# Shaping a helical minibinder against ribosomal protein uL10

The target is uL10, a protein of the large ribosomal subunit, from a Mycobacterium species. Its binding site is mostly helical, with a stretch of nonpolar side chains bordered by charged residues and a neighboring patch of strands and loops.

Target sequence: MAKADKATAVADIAEQFKEATATVVTEYRGLTVANLAQLRRSLGESATYTVAKNTLVKRAAAEAGIDGLDELFTGPTAIAFVQGEPVDAAKAIKAFAKEHKALVIKGGYMEGRALSIDEVNRIADLESREVLLAKLAGAMKGNLAKAAGLFNAPASQVARLAAALQEKKAGEEAA

The binder has 65 residues, arranged as two helices joined by a short loop.

Starting binder: SEEEERELRKRQIKAVVEIMRAAMKREALRLAEEEGYSDVIVPYLFDIADDFSDEVFELAVAEIQ

Structure prediction before any mutation:
């Protein structure tokens, strides 16, 4: 790869790091092209699965301000850059790795820190973002609405909008 | 003045949204302890609370007209 082509590739990978909500680092040795196509289909819109040279990935991670992953960039490396929900992408990768032992999950990055293999697996076991939101909002929704009804219009407004927004997000999951 | 009234309403909305955000984060900590979630999951739950609260704030401010 020419020097200019390498700089472009590093910039592309760095942009993917910057835009991703999470990343999952994998080793794909022994997977066929058909296997990789299947993985990409199962990830769908949740993540982009990018095969890249380790030297370029290390430079891209540094350029994007990503710490703690360099030890993982060994062997044939591919990275899932999550654009959607980390839980959905993690579930798809975990399920694929269970059926295709050649895929090895090495770790990830989320919320500003590197993730161990075990942490990636635990994210894969979480309930959906919408279910977690419902749990976080559920007990407080009634209290906020009651307080709003008793005390002032801004609290009533917030309670109404919170309820409507939570309902909208729950409907999106069911669809 | 009208401008002063709009700013007061915005500050009141912000205060209520921050109460909601704190309550959601307190519930996130309780849920994490109950379910045995590792400390990597708590920031993710906080992100859910923050994104939701930020969106509610923007919707509420948009209604000040």
């Amino acid at each position: 790869m020419a020097k200019a082509d390498k700089a472009t590739a590093v910039a592309d990978i760095a942009e993917q790091f910057k835009e991703a909500t999470a990343t999952v680092v994998t080793e794909y040795r022994g997977l066929t092209v058909a296997n990789l196509a299947q993985l990409r289909r199962s990830l769908g819109e949740s993540a982009t699965y990018t095969v890249a040279k380790n030297t370029l990935v290390k430079r891209a991670a540094a350029e994007a301000g990503i710490d703690g992953l360099d030890e993982l960039f060994t062997g044939p490396t591919a990275i899932a850059f999550v654009q959607g929900e980390p839980v959905d992408a993690a579930k798809a990768i975990k399920a694929f790795a269970k059926e295709h032992k050649a895929l090895v999950i090495k770790g990830g990055y989320m919320e500003g820190r590197a993730l161990s293999i075990d942490e990636v697996n635990r994210i894969a076991d979480l309930e959906s973002r919408e279910v977690l939101l419902a749990k976080l909002a559920g007990a407080m929704k009634g209290n906020l609405a009651k307080a709003a009804g008793l005390f002032n219009a801004p609290a009533s407004q917030v309670a109404r909008l919170a309820a409507a927004l939570q309902e909208k997000k729950a409907g999106e999951e069911a669809a | 003045s009208e401008e002063e009234e709009r700013e007061l309403r915005k500050r009141q909305i912000k205060a209520v949204v921050e109460i909601m955000r704190a309550a959601m984060k307190r519930e996130a900590l309780r849920l994490a302890e109950e379910e045995g979630y590792s400390d990597v999951i708590v920031p993710y739950l906080f992100d859910i609370a923050d994104d939701f609260s930020d969106e509610v704030f923007e919707l509420a401010v948009a209604e000040i007209q």

All structures and binding effects described here are computed, and none is measured in a laboratory. Each variant is made from, and compared with, the best design so far, called the reference. Replacements are always in the binder.

## A28I/Y37W

What happens when A28I enlarges a first-helix residue and Y37W enlarges a ring in the loop? The pair is predicted to be severely damaging. In the reference, binder A28 grazes target L136 and binder Y37 rests on target L126. The variant cannot be placed reliably on the target, so crowding is only a possible explanation, and neither replacement can be singled out.

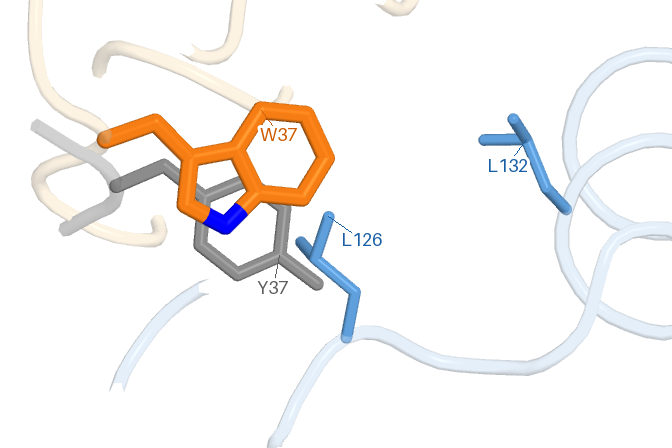
Y37W beside target L126 and L132, with the old side chain in gray, the new one in orange and target residues in blue. Here and below, any dashes link polar atoms that lie close in one sampled model; only those that persist from model to model count as bonds in the text.

## V16I/D39P

How about V16I in the first helix, with D39P at the start of the second? Computed binding is about the same, and the reference stays. Isoleucine meets target P154, A155 and V158 just as valine does. Proline gives up a salt bridge to target R113 but also removes a negative charge near target E119, effects that may cancel.

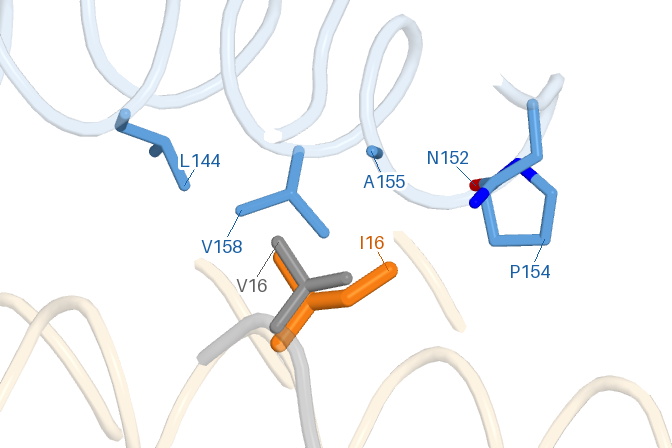
V16I with target L144, N152, P154, A155 and V158.

## I48L/F52V

Are nonpolar residues interchangeable in the second helix, as in I48L/F52V? Computed binding goes down sharply, and the variant is discarded. Binder I48 normally lies against target R129, L132, L133 and L136, while binder F52 spans target L133, A162, L165 and Q166. The variant yields no dependable binding arrangement. Changing the branching of one side chain while shrinking the other plausibly leaves this surface poorly filled.

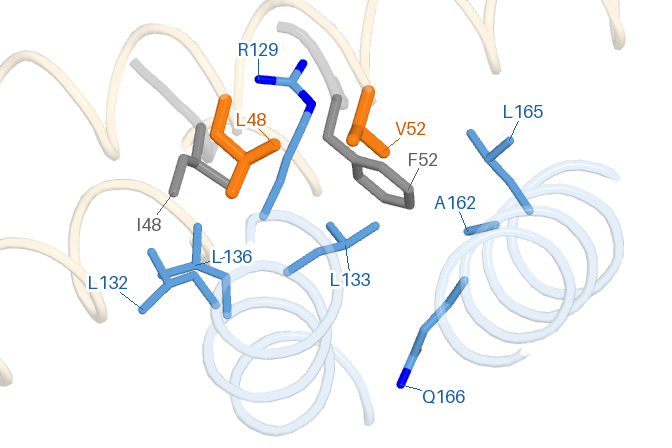
I48L and F52V among target R129, L132, L133, L136, A162, L165 and Q166.

## E35K/D47R

What follows from reversing a charge on each helix, with E35K/D47R? The pair is predicted to boost binding and becomes the reference. Binder D47 pairs with target R129 but sits near the negative target E111. Arginine reverses that relationship, lying against E111 and forming a salt bridge with it, though now near the positive R129. Binder K35 acquires a like-charged neighbor in target K135. The new salt bridge is the more obvious explanation, but its effect is not isolated.

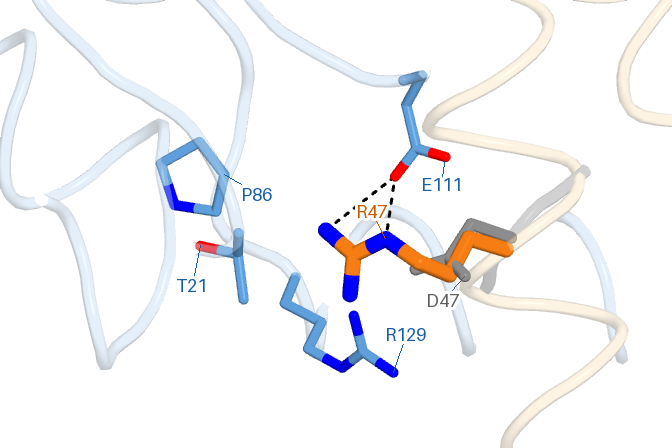
D47R with target T21, P86, E111 and R129.

## E27V/I48L

Where does I48L lead when combined with E27V in the first helix? This variant comes out behind in the prediction and is dropped. Leucine keeps target R129 and L132 but loses L133 and L136, suggesting that isoleucine's shape fits better. Binder V27 retains target L136 but no longer reaches A139. The setback is milder than with I48L/F52V, hinting that F52V contributes to that larger loss.

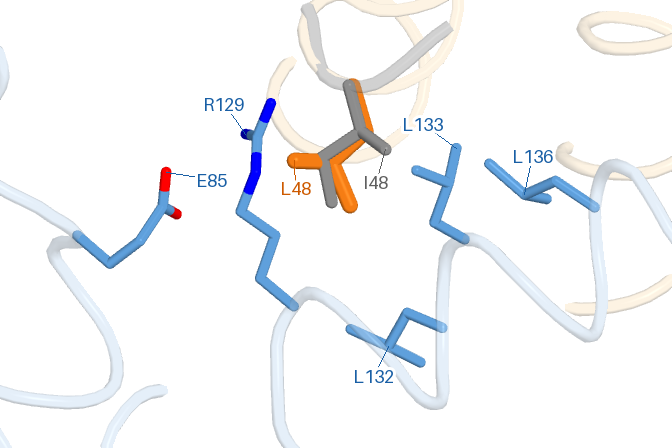
I48L alongside target E85, R129, L132, L133 and L136.

## E27Q/P43A

Suppose E27Q removes a charge while P43A removes a proline from the second helix: what then? Computed binding goes up, and both replacements are carried forward. Glutamine stays against target L136, and alanine keeps proline's contact with target E111. Binder G36 gains a backbone hydrogen bond to target R122, and binder V40 reaches target M110. A neutral amide may suit the neighboring leucine better, and alanine generally favors a helix, so either could help.

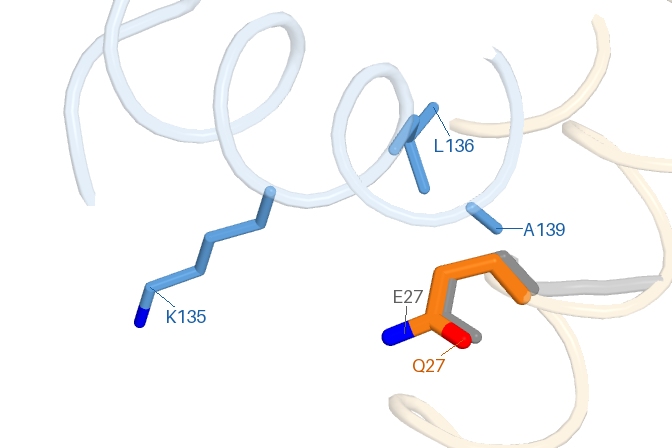
E27Q near target K135, L136 and A139.

## A23M/D39P

What does a longer first-helix side chain, A23M, do together with D39P? The pair is predicted to be slightly advantageous and joins the reference. Binder A23 touches only target M140, whereas methionine extends to N143 and L144 as well. Nearby, binder I19 gains target A147 and A148. Binder position 39 only brushes target R113 before and after, so wider packing along the first helix is the likelier source of the small gain.

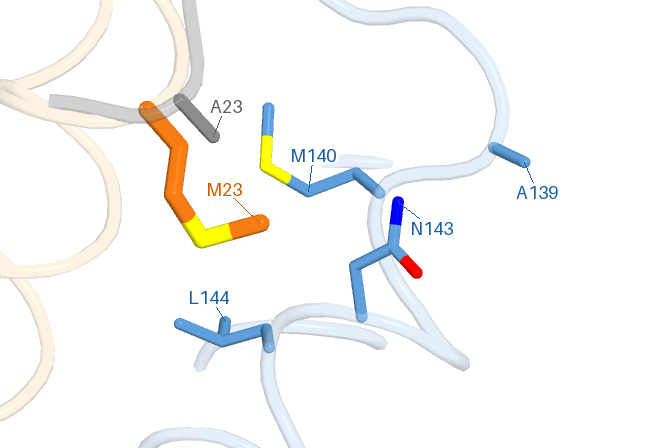
A23M with target A139, M140, N143 and L144.

## R47N/E63F

What if R47N/E63F takes two charges off the second helix? The change is predicted to be tolerated, with no gain to carry forward. Binder N47 exchanges the salt bridge with target E111 for a hydrogen bond to target R129. Binder F63 loses glutamate's links to target R160 and L161 and barely reaches Q157. Binder S38 gains a hydrogen bond to target E119. Either the new bonds compensate or the lost salt bridges matter little.

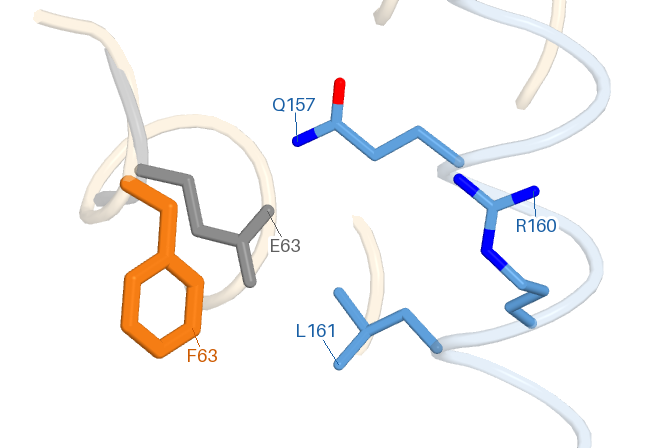
E63F beside target Q157, R160 and L161.

## K35E/A49V

How does the binder fare when K35E restores an acid and A49V adds bulk to the second helix? It is less likely to bind, by the model, so the reference stands. Binder position 35 keeps its backbone hydrogen bond to target R122, and position 49 still only skims target L136. Removing the positive charge near target K135 ought to help, so the local contacts do not explain the result. Farther away, binder V16 and I19 lose some packing.

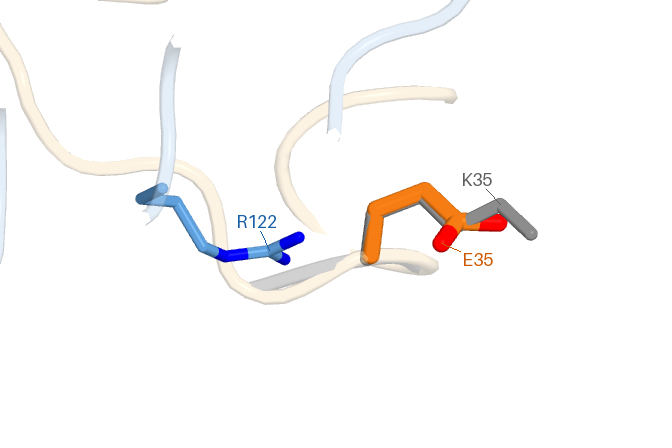
K35E next to target R122.

## S38H/F52M

What comes of S38H in the loop together with F52M? The pair is predicted to diminish binding and is not kept. Histidine lies against target E119 and hydrogen-bonds to it. Methionine preserves the contacts with target L133, A162 and L165 but misses Q166. A flexible chain may fill this spot less well than a broad ring, although the histidine could also carry a cost.

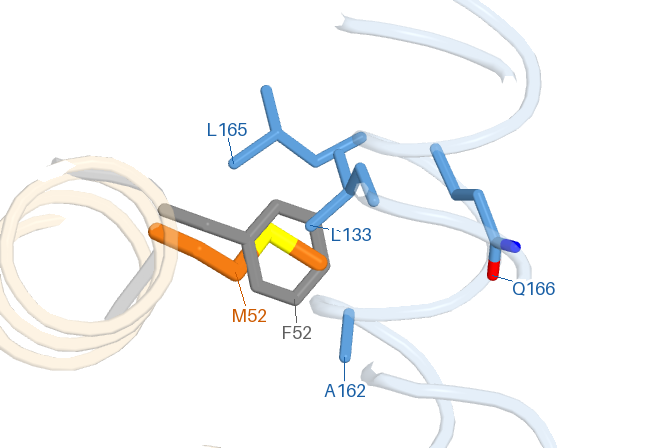
F52M among target L133, A162, L165 and Q166.

## V16Y/Q27V

How does the first helix respond to V16Y/Q27V? Computed binding hardly moves, and the reference is unchanged. Tyrosine keeps target A155 and V158, trading L144 and P154 for packing and a hydrogen bond with N152. Binder V27 still meets target L136. Since valine is accepted here, I48L looks the likelier cause of the decline with E27V/I48L.

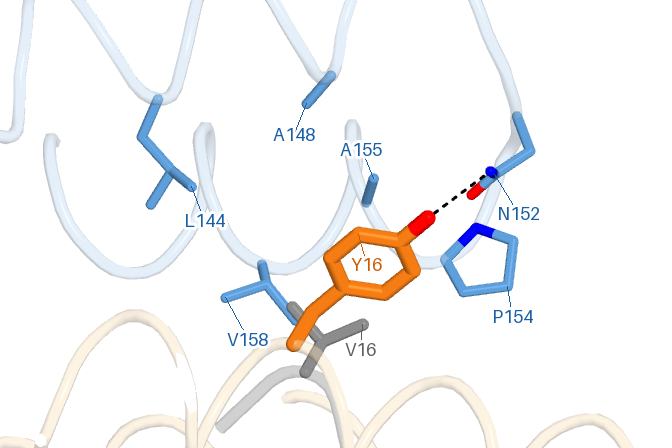
V16Y with target L144, A148, N152, P154, A155 and V158.

## V40N/A60I

What is the balance when V40N/A60I makes one end of the second helix more polar and the other more hydrophobic? Computed binding goes down, and neither replacement is kept. Binder V40 nestles against target M110, R113 and L115. Asparagine loses the packing on M110 while hydrogen-bonding to the backbone of M110 and R113. Binder I60 trades a backbone hydrogen bond to target Q157 for packing on Q157, V158 and L161. The new contacts may not repay the cost of burying an amide or accommodating extra bulk.

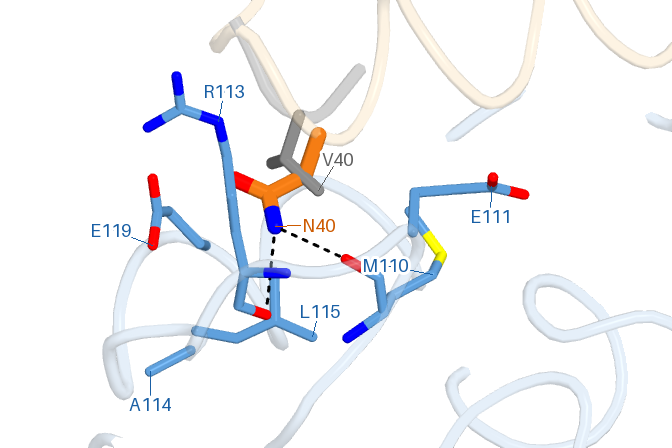
V40N against target M110, E111, R113, A114, L115 and E119.

## P39D/D51E

Does it matter if P39D brings back aspartate while D51E lengthens an acid on the second helix? The variant comes out level in the prediction, leaving the reference in place. Either residue at binder position 39 scarcely touches target R113, and either acid at 51 forms a salt bridge with target R129. This supports the inference that A23M supplies the gain in A23M/D39P.

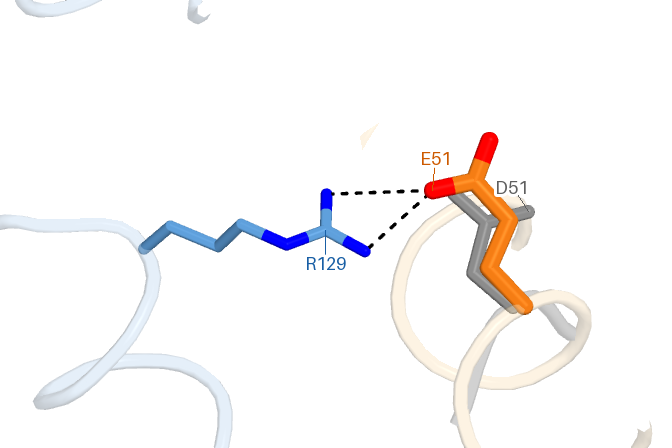
D51E beside target R129.

## I19M/E55Y

What about I19M on the first helix and E55Y on the second? Together they are predicted to be tolerated, but they do not displace the reference. Methionine keeps target A147 and reaches F151 in place of L144 and A148. Tyrosine stays on target L165, exchanging a salt bridge with K169 for a hydrogen bond to K168. These look like roughly even trades.

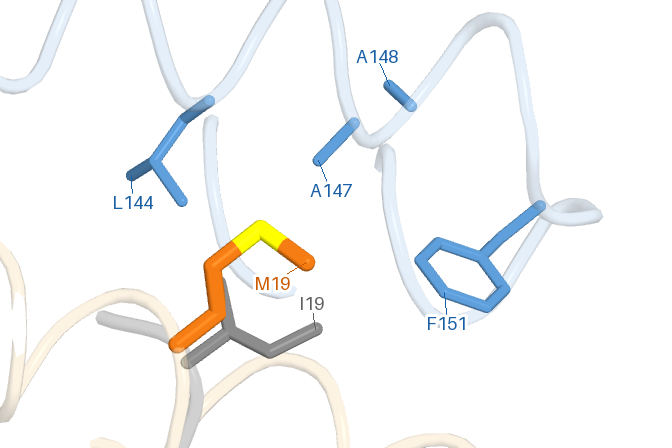
I19M with target L144, A147, A148 and F151.

## Q27E/D51E

And if D51E is paired with Q27E? Computed binding goes down slightly, so the reference holds. Binder E51 again pairs with target R129. Binder E27 touches target A139 as well as L136, while binder V16 and I19 lose some of their earlier packing. Because D51E is tolerated alongside P39D, the restored charge at 27 is the likelier liability, in keeping with the E27Q/P43A result.

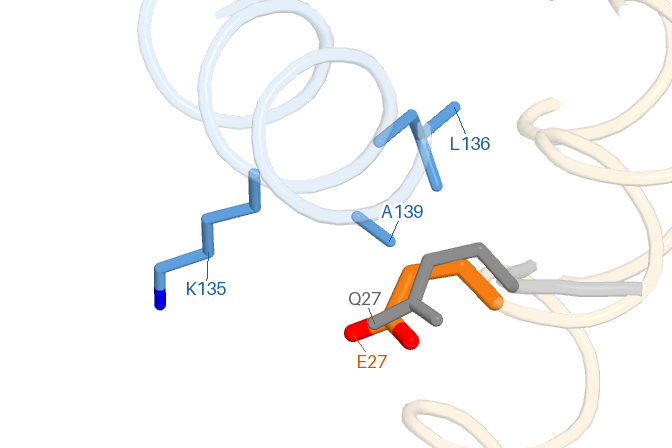
Q27E near target K135, L136 and A139.

## Q12T/M20L

What is the effect of shortening two first-helix side chains with Q12T/M20L? Predicted binding is essentially unchanged, and the variant is not adopted. Threonine still meets target P154. Leucine holds target M140 and L144 but falls short of V158. Preserving most of this nonpolar contact appears to be enough.

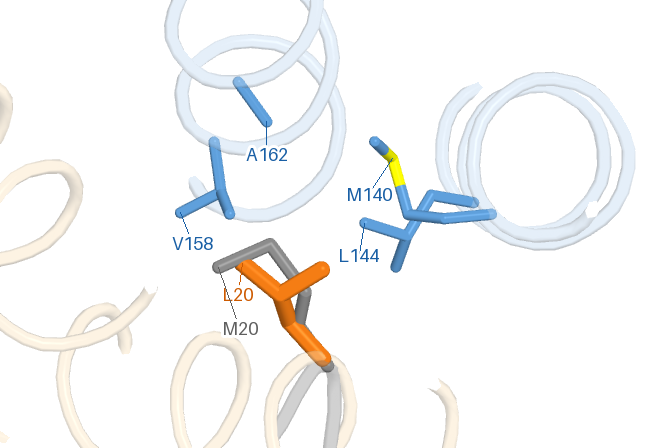
M20L among target M140, L144, V158 and A162.

## Y37I/F52R

What happens when Y37I/F52R replaces two aromatic rings? The variant is far less likely to bind, by the model, and is set aside. In the reference, binder Y37 covers target L126 and binder F52 sits among target L133, A162, L165 and Q166. No trustworthy complex emerges to show the new contacts. A charge in that largely nonpolar patch is probably costly, though losing the loop tyrosine may contribute.

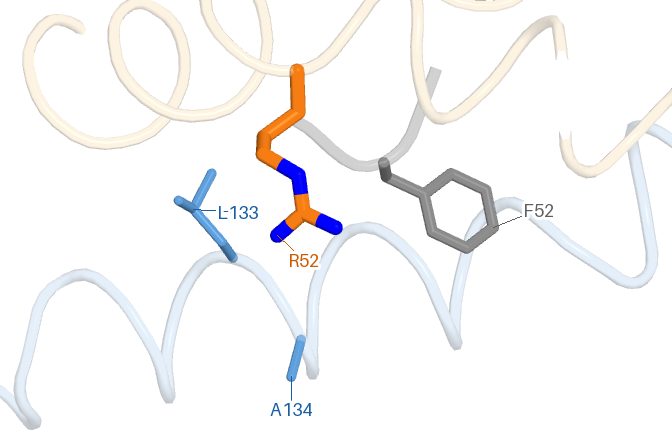
F52R with target L133 and A134, the old binder superimposed on the new pose.

## The resulting design

The best design overall is A23M/E27Q/E35K/D39P/P43A/D47R. It comes out far ahead of the start in the prediction, and its interface is modelled with confidence.

Final binder: SEEEERELRKRQIKAVVEIMRAMMKRQALRLAEEKGYSPVIVAYLFRIADDFSDEVFELAVAEIQ

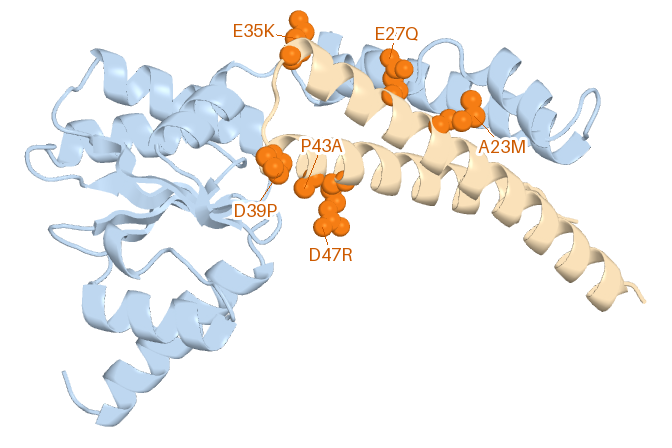
The whole final complex, with the target in pale blue, the binder in pale orange and side chains that differ from the start as orange spheres.

## What does uL10 want from a binder?

The predictions favor a closely fitted nonpolar center, with binder I48 and F52 covering the target surface around L133, L136, A162 and L165. Every variant that alters either falls behind, as do those altering binder Y37 or V40, although each includes a second replacement. Along the first helix, they favor nonpolar side chains at binder positions 16, 19, 20 and 23, facing the target stretch from M140 to V158. Methionine appears useful at 23, and the others allow some variety.

Around this center, the favored binder has neutral glutamine at 27, lysine at 35, alanine at 43, an acid at 51 facing target R129, and arginine or asparagine at 47. Binder positions 12, 39, 55 and 63 seem permissive. The predictions argue against leucine at 48, a small, flexible or charged residue at 52, and the paired changes A28I/Y37W, K35E/A49V and V40N/A60I. They favor preserving the central fit while adjusting charge and reach around it.